F79 of bacterial 2,3-diphosphoglycerate-dependent phosphoglycerate mutase projects its aromatic ring from a strand whose backbone is open to pairing. This enzyme is the target of a 68-residue minibinder.

Target sequence: MKTLTLYLIRHGQTEWNVQGLMQGWGDSPLTAQGIHAACLTGRALCDIPFAAAYSSCLPRTIATARHILHERAAHVPLFQHTGLNEQHFGDWEGRKVEDIRATAEFQQLVNAPAAYRAETNGGETWAQLAARAQAAINDIVRVHESGNLLIVSHGHTLRLLLALMQGATWQNHREAGRSETLHNTAINIVRYRAENDDSNGHFQVERVNDTAHLA

Starting binder: MLRRVTFELKKEDGSTSTLIFEMDDDTEVKKDGDIITYTDKDPDSGIEYIYIYDKKKGTLKLKVRKRR

Here is the predicted structure of the unmutated complex.
Amino acid sequence: MKTLTLYLIRHGQTEWNVQGLMQGWGDSPLTAQGIHAACLTGRALCDIPFAAAYSSCLPRTIATARHILHERAAHVPLFQHTGLNEQHFGDWEGRKVEDIRATAEFQQLVNAPAAYRAETNGGETWAQLAARAQAAINDIVRVHESGNLLIVSHGHTLRLLLALMQGATWQNHREAGRSETLHNTAINIVRYRAENDDSNGHFQVERVNDTAHLA
Amino acid sequence: MLRRVTFELKKEDGSTSTLIFEMDDDTEVKKDGDIITYTDKDPDSGIEYIYIYDKKKGTLKLKVRKRR
């Protein structure tokens, strides 16, 4: 029986978060508040013996992971995986969300994932995100035989992954009760179990969007 | 000093994904054919991180050991 515990964390607050700008593969620095929240998250997790940590390839998750891991004495190896990157939004990136919110395509993104085609921005559909994000999680769980893993990623990516792990599809993951908006540096906990190293495993979501350490 | 090391992981359908690791310059590296073993020792905790990369198969395993 292989058992892993995944600690899934959305990156800390960034300058573009504060400005209400659409992020994706476009990046901005963590704010001072974002750094502080990452440090608080690190203190809340410092007694957990992580076998490894994973971030996306975008600087904001790498920085968040480093601040989290800095709160402990023990070394934890940090990896980057492109499959954990945020959803690509192409031409929308850097624009004010309020300027695009009323468009039909944005409404499809947030309310009708099956209908969203990414036609005007050159970004990723939800199907494309689901495929690569799930592949990233599968890569990660195959590396380890046991233990706890820190995984720092992004709002759209983690919300989708948590929904899929609870039995949703990418098409329906935005339906009421299937997922929720994740707070920056909230703690999400998922147990992974497989009968042996060659078996596909089962994910059990044990905690979502826990912000108690940030109060 | 850190260096970027890239691991290419093969899936069943033949496609690959990329895992990137920032490795310390003093990490021990042993090569035996297609298998590359990286050993990173934390002197403060005594914990060893052993990365076993098989580049022919496209697999990576991490083992964590505590030395006495």
């Amino acid at each position: 029986m292989k058992t892993l515990t995944l600690y899934l964390i959305r990156h800390g607050q960034t300058e573009w978060n504060v400005q209400g700008l659409m992020q994706g593969w476009g990046d901005s620095p963590l704010t001072a508040q974002g750094i502080h929240a990452a440090c608080l998250t690190g203190r809340a997790l410092c007694d957990i013996p992580f076998a490894a940590a994973y971030s996306s390839c975008l600087p904001r998750t790498i920085a968040t992971a480093r601040h989290i891991l800095h709160e402990r004495a023990a070394h934890v190896p940090l990896f980057q995986h492109t499959g954990l990157n945020e959803q690509h939004f192409g031409d929308w990136e850097g624009r004010k969300v309020e300027d695009i919110r009323a468009t039909a395509e944005f409404q499809q993104l947030v309310n009708a994932p099956a209908a969203y085609r990414a036609e005007t921005n050159g970004g990723e559909t939800w199907a494309q995100l689901a495929a690569r994000a799930q592949a990233a999680i599968n890569d990660i769980v195959r590396v380890h035989e046991s233990g706890n893993l820190l995984i720092v990623s992004h709002g759209h990516t983690l919300r989708l992954l948590l929904a899929l792990m609870q039995g949703a599809t990418w098409q329906n993951h935005r339906e009421a009760g299937r997922s929720e908006t994740l707070h920056n540096t909230a703690i999400n906990i998922v147990r992974y179990r497989a009968e042996n190293d060659d078996s596909n495993g089962h994910f059990q979501v044990e905690r979502v969007n826990d912000t108690a350490h940030l109060a | 000093m850190l260096r970027r090391v890239t691991f290419e992981l093969k899936k069943e359908d033949g496609s690959t994904s990329t895992l990137i690791f920032e490795m310390d310059d003093d990490t021990e590296v042993k090569k035996d054919g297609d298998i590359i073993t990286y050993t990173d020792k934390d002197p403060d905790s005594g914990i060893e991180y052993i990365y076993i990369y098989d580049k022919k198969k496209g697999t990576l395993k991490l083992k964590v050991r505590k030395r006495r």

The binder's second strand pairs with the target backbone at Q80 and lays two of its own side chains, L19 and F21, against target F79. Its sixth strand makes another backbone hydrogen bond, to target V143. All structures and effects described here come from computational prediction of the interface, not from measurement. Each mutant is compared with the parent, the best design up to that point.

## R4E

R4E brings no appreciable change in predicted affinity. The arginine, on the binder's first strand, only grazes target Q80, and glutamate finds no lasting partner. The position seems too peripheral for its charge to matter, and the parent stays.

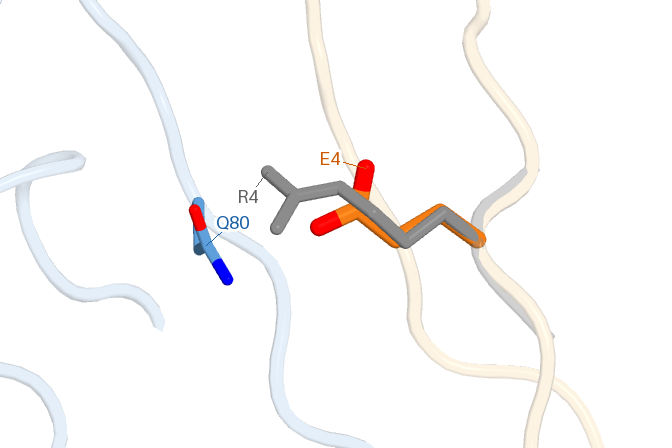
R4E beside target Q80, with the old side chain gray, the new one orange and the target blue. Only one of the repeated predictions is pictured each time, with dashes for its possible hydrogen bonds; the text counts only contacts that most of the models share.

## R4V/S17Y

In predicted binding, R4V/S17Y is a step backward and is dropped. Valine has no steady contact. On strand 2, tyrosine replaces serine's hydrogen bond to target D139 with simple packing, while binder L9 loses touch with that aspartate. The missing bond may be the cost, although neither substitution is tested alone.

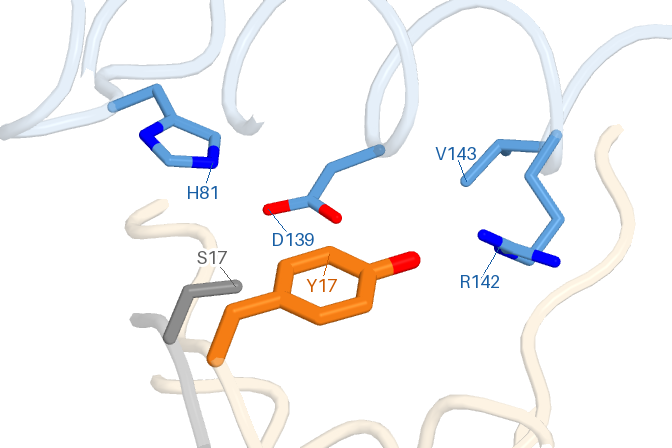
S17Y with target H81, D139, R142 and V143.

## I20F/D42L

Grafting I20F/D42L onto the parent greatly tightens its modelled grip. Phenylalanine keeps strand 2's backbone bond and packing with target Q80, and its larger ring also reaches target C57. On strand 4, leucine rests against target H75, which aspartate scarcely met. Either could help by burying more surface, and both are carried forward.

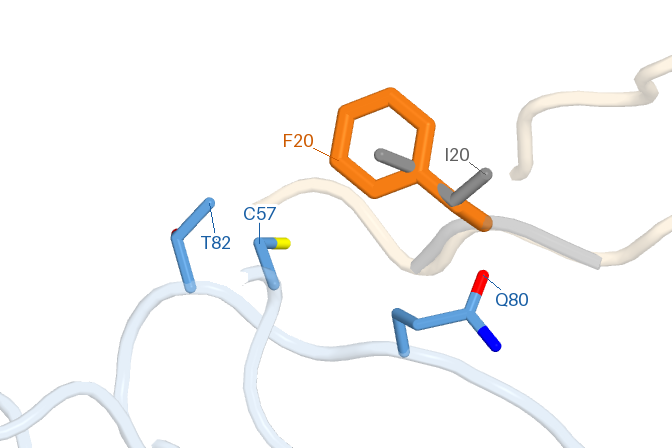
I20F with target C57, Q80 and T82.

## L19S/L60Y

The predicted affinity of L19S/L60Y is far lower than the parent's, and no reliable binding mode emerges. In the parent, which is retained, L19 lies against target Y54, F79 and H81, and L60 against target V143. Serine probably leaves the aromatic patch uncovered, while tyrosine may crowd its site.

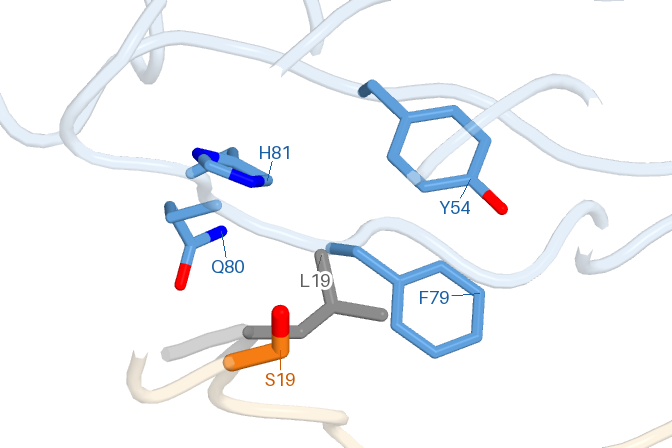
L19S, laid onto the parent's pose, with target Y54, F79, Q80 and H81.

## V64L

V64L causes a large loss in computed affinity and is discarded. On strand 6, leucine presses against target A51 where valine only brushed it, but binder Y49 stops packing against target H75. The extra bulk may shift the binder, though these contacts hardly explain so large a loss.

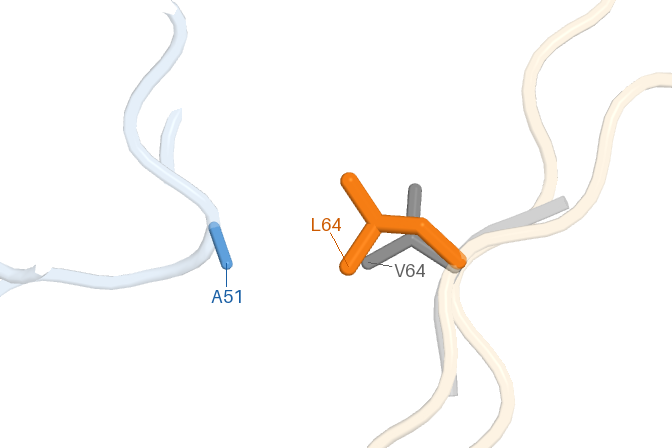
V64L beside target A51.

## K11I/L60A

For predicted binding, K11I/L60A is a long step backward, and the parent stands. The mutant cannot be placed on the target with confidence. Binder K11, on strand 1, had only skimmed target A135, whereas binder L60 sat against target V143. Lost hydrophobic bulk is a plausible cause, but so is the lost positive charge.

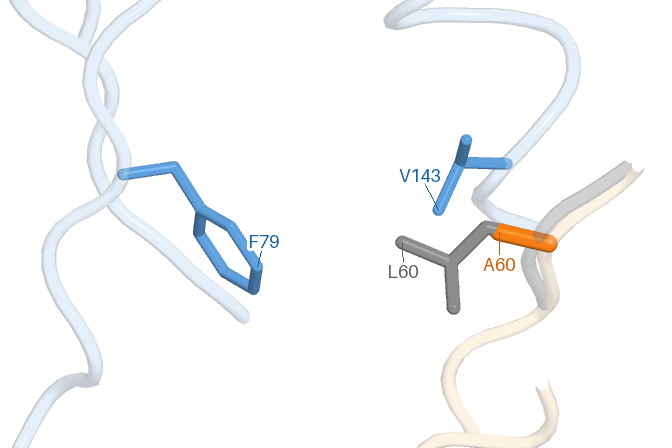
L60A with target F79 and V143.

## F7R

Introducing F7R sharply loosens the modelled grip and leaves the pose uncertain. The parent's phenylalanine, on strand 1, meets target F79 ring to ring. Arginine would bring a charge into this nonpolar contact, presumably at a high cost in desolvation. Phenylalanine is kept.

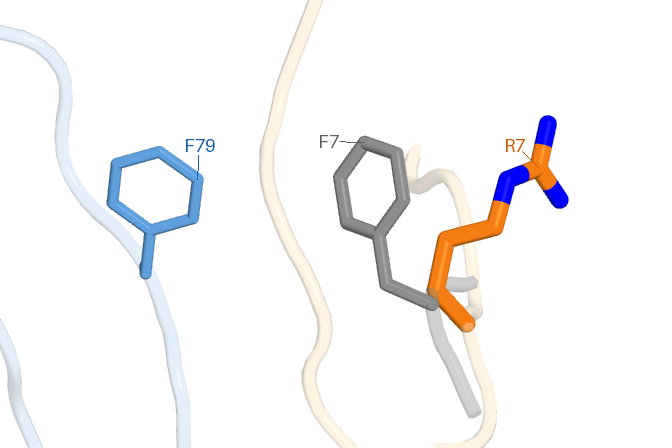
F7R beside target F79.

## L42Q

L42Q is predicted to have higher affinity than the parent and replaces it. Glutamine preserves leucine's packing against target H75 and adds a hydrogen bond to that residue's backbone. Nearby, binder S45 settles against target A74, while binder Y49 releases target H75. An amide seems well suited to a loop with exposed backbone groups.

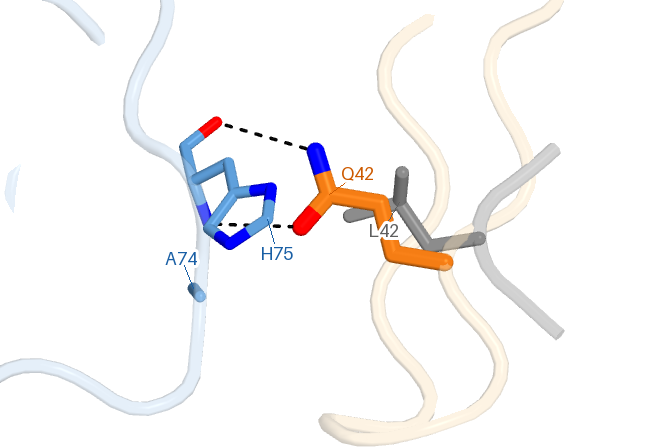
L42Q with target A74 and H75.

## K11R/Q42M

K11R/Q42M yields essentially no change in computed affinity and is not adopted. Binder K11 by now forms a salt bridge with target D139, and arginine does likewise. Methionine lies against target H75 without the hydrogen bond, but binder Y49 regains its own bond to that backbone, perhaps compensating.

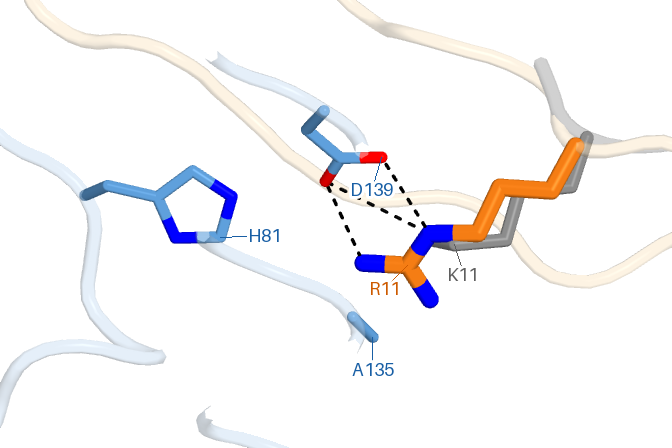
K11R with target H81, A135 and D139.

## L62I

In predicted binding, L62I is neither a gain nor a loss, so leucine remains. Both isomers contact target F79 and H144 and preserve strand 6's backbone bond to target V143. Isoleucine adds packing against that valine, but binder L60 slips off target F79, apparently an even exchange.

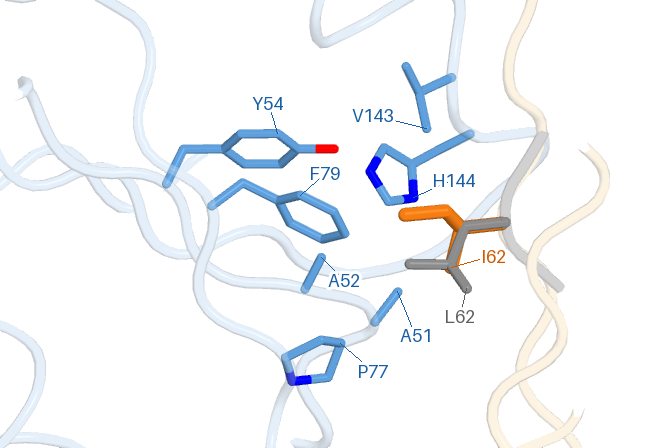
L62I among target residues including F79, V143 and H144.

## F21L/L60D

Placing F21L/L60D in the parent greatly weakens its modelled hold, and the pair is rejected. Binder F21 spans target P77, L78 and F79, of which leucine reaches only the last. Aspartate stays beside target V143 but loses target F79, as does binder F7. A smaller side chain and a new charge together seem to disrupt the hydrophobic cluster, despite new hydrogen bonds elsewhere.

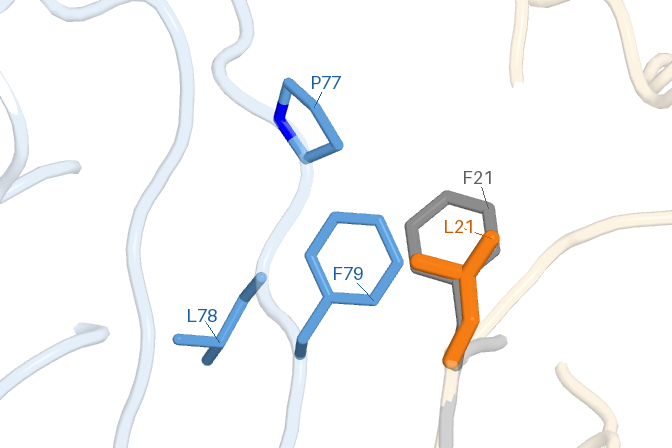
F21L with target P77, L78 and F79.

## K11R/Y51F

The expected affinity of K11R/Y51F is higher, making it the new parent. Arginine maintains the salt bridge to target D139, and phenylalanine on strand 5 covers target P77 and F79 as tyrosine did. These unchanged contacts do not explain the gain. Shedding a hydroxyl may suit the nonpolar surroundings, but no mutant isolates that effect.

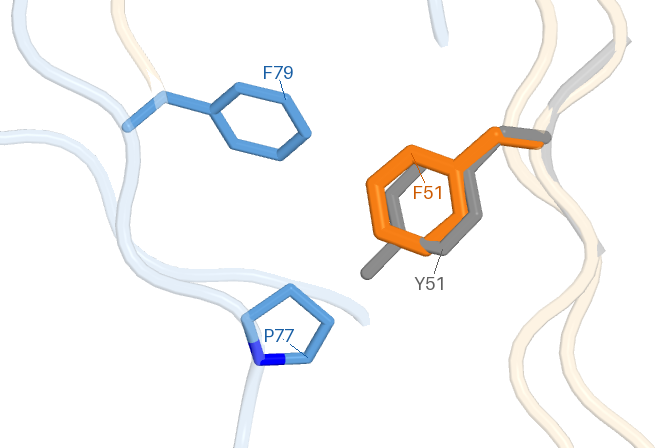
Y51F with target P77 and F79.

## S17G/I36V

S17G/I36V leaves predicted affinity about where it was, and the parent is unchanged. Glycine gives up serine's hydrogen bond to target D139, and neither side chain at binder position 36, on strand 4, steadily engages the target. The bond thus looks dispensable, so the earlier R4V/S17Y loss may owe more to tyrosine's bulk or to the valine.

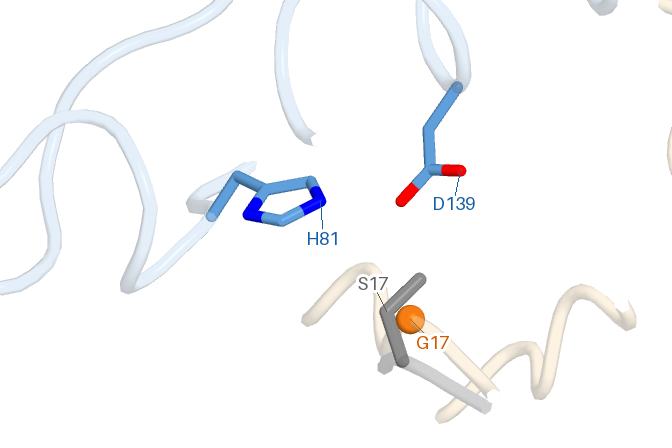
S17G with target H81 and D139.

## F7I

In terms of computed binding, F7I is a setback and is not kept. Isoleucine scarcely reaches target F79, against which the phenylalanine rested, and binder F21 loses target P77 and L78. Taken with F7R, this suggests that the position needs both nonpolar character and the reach of a ring.

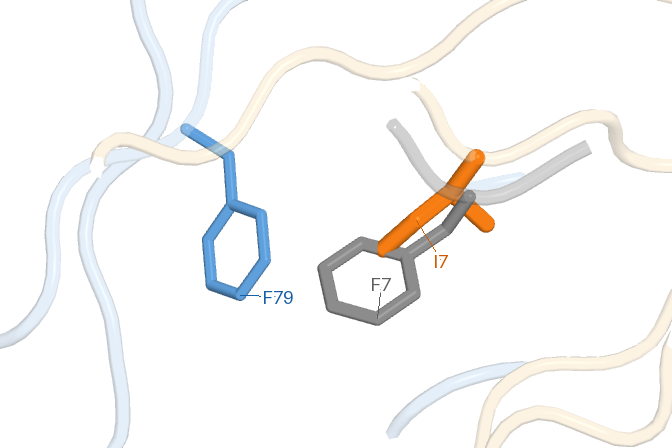
F7I beside target F79.

## R11N/F20V

Grafting R11N/F20V onto the parent severely loosens its predicted grip, and both substitutions are abandoned. Asparagine forfeits the salt bridge to target D139. Valine retains the backbone bond to target Q80 but no longer packs against it or target C57. Either loss could matter, and strand pairing apparently cannot make up for the two.

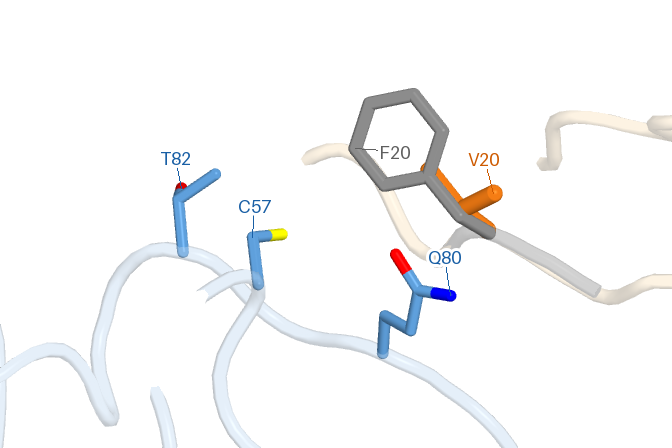
F20V with target C57, Q80 and T82.

## Q42D

The modelled affinity of Q42D is lower than the parent's, so glutamine stays. Aspartate still touches target H75 and bonds to its backbone, but binder S45 leaves target A73 and A74. Since glutamine also outperforms leucine, and methionine is tolerated alongside K11R, a long, uncharged side chain may matter more than the hydrogen bond itself.

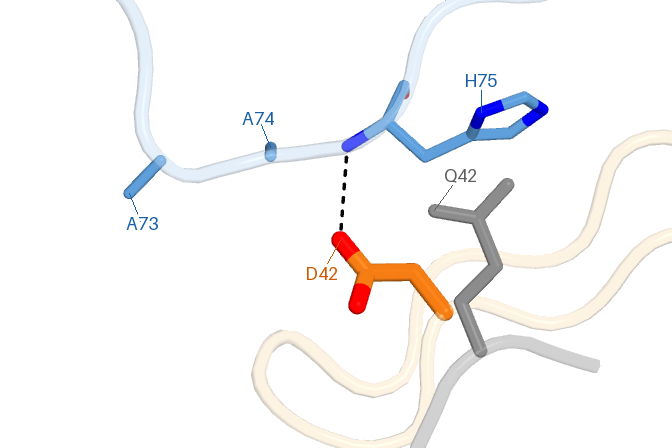
Q42D with target A73, A74 and H75.

## The resulting design

The best design is the K11R/Y51F mutant, which differs from the start by K11R/I20F/D42Q/Y51F. It is predicted to bind far better than the starting binder, with a confidently modelled interface.

Final binder: MLRRVTFELKREDGSTSTLFFEMDDDTEVKKDGDIITYTDKQPDSGIEYIFIYDKKKGTLKLKVRKRR

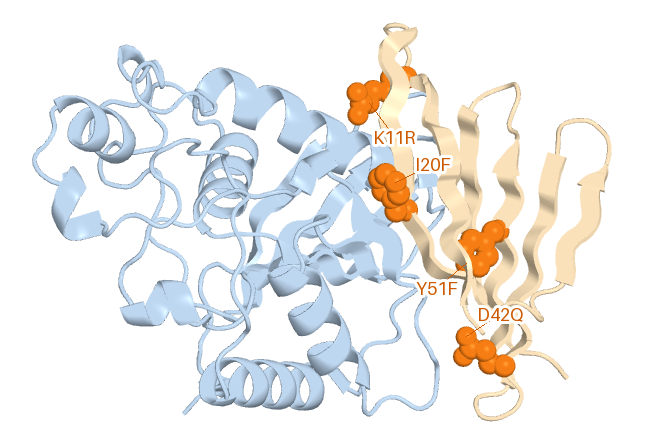
The final complex, with the target pale blue, the binder pale orange and the side chains of K11R/I20F/D42Q/Y51F as orange spheres.

## What the target asks of a binder

The predictions favor a binder that makes backbone hydrogen bonds with target Q80 and V143 and surrounds target F79 with nonpolar side chains. In the binder, that means phenylalanines at 7, 21 and 51, leucines at 19 and 60, and leucine or isoleucine at 62. Around this core they favor an aromatic ring at 20 to reach target C57, a positive charge at 11 for target D139, and a long, neutral residue such as glutamine at 42 against target H75. Several of these preferences rest on paired substitutions.

Binder positions 4, 17 and 36 tolerate some change, though bulk at 17 is suspect. The predictions argue against enlarging binder V64 to leucine, placing aspartate at 42 and, most consistently, putting smaller or charged side chains into the cluster around target F79.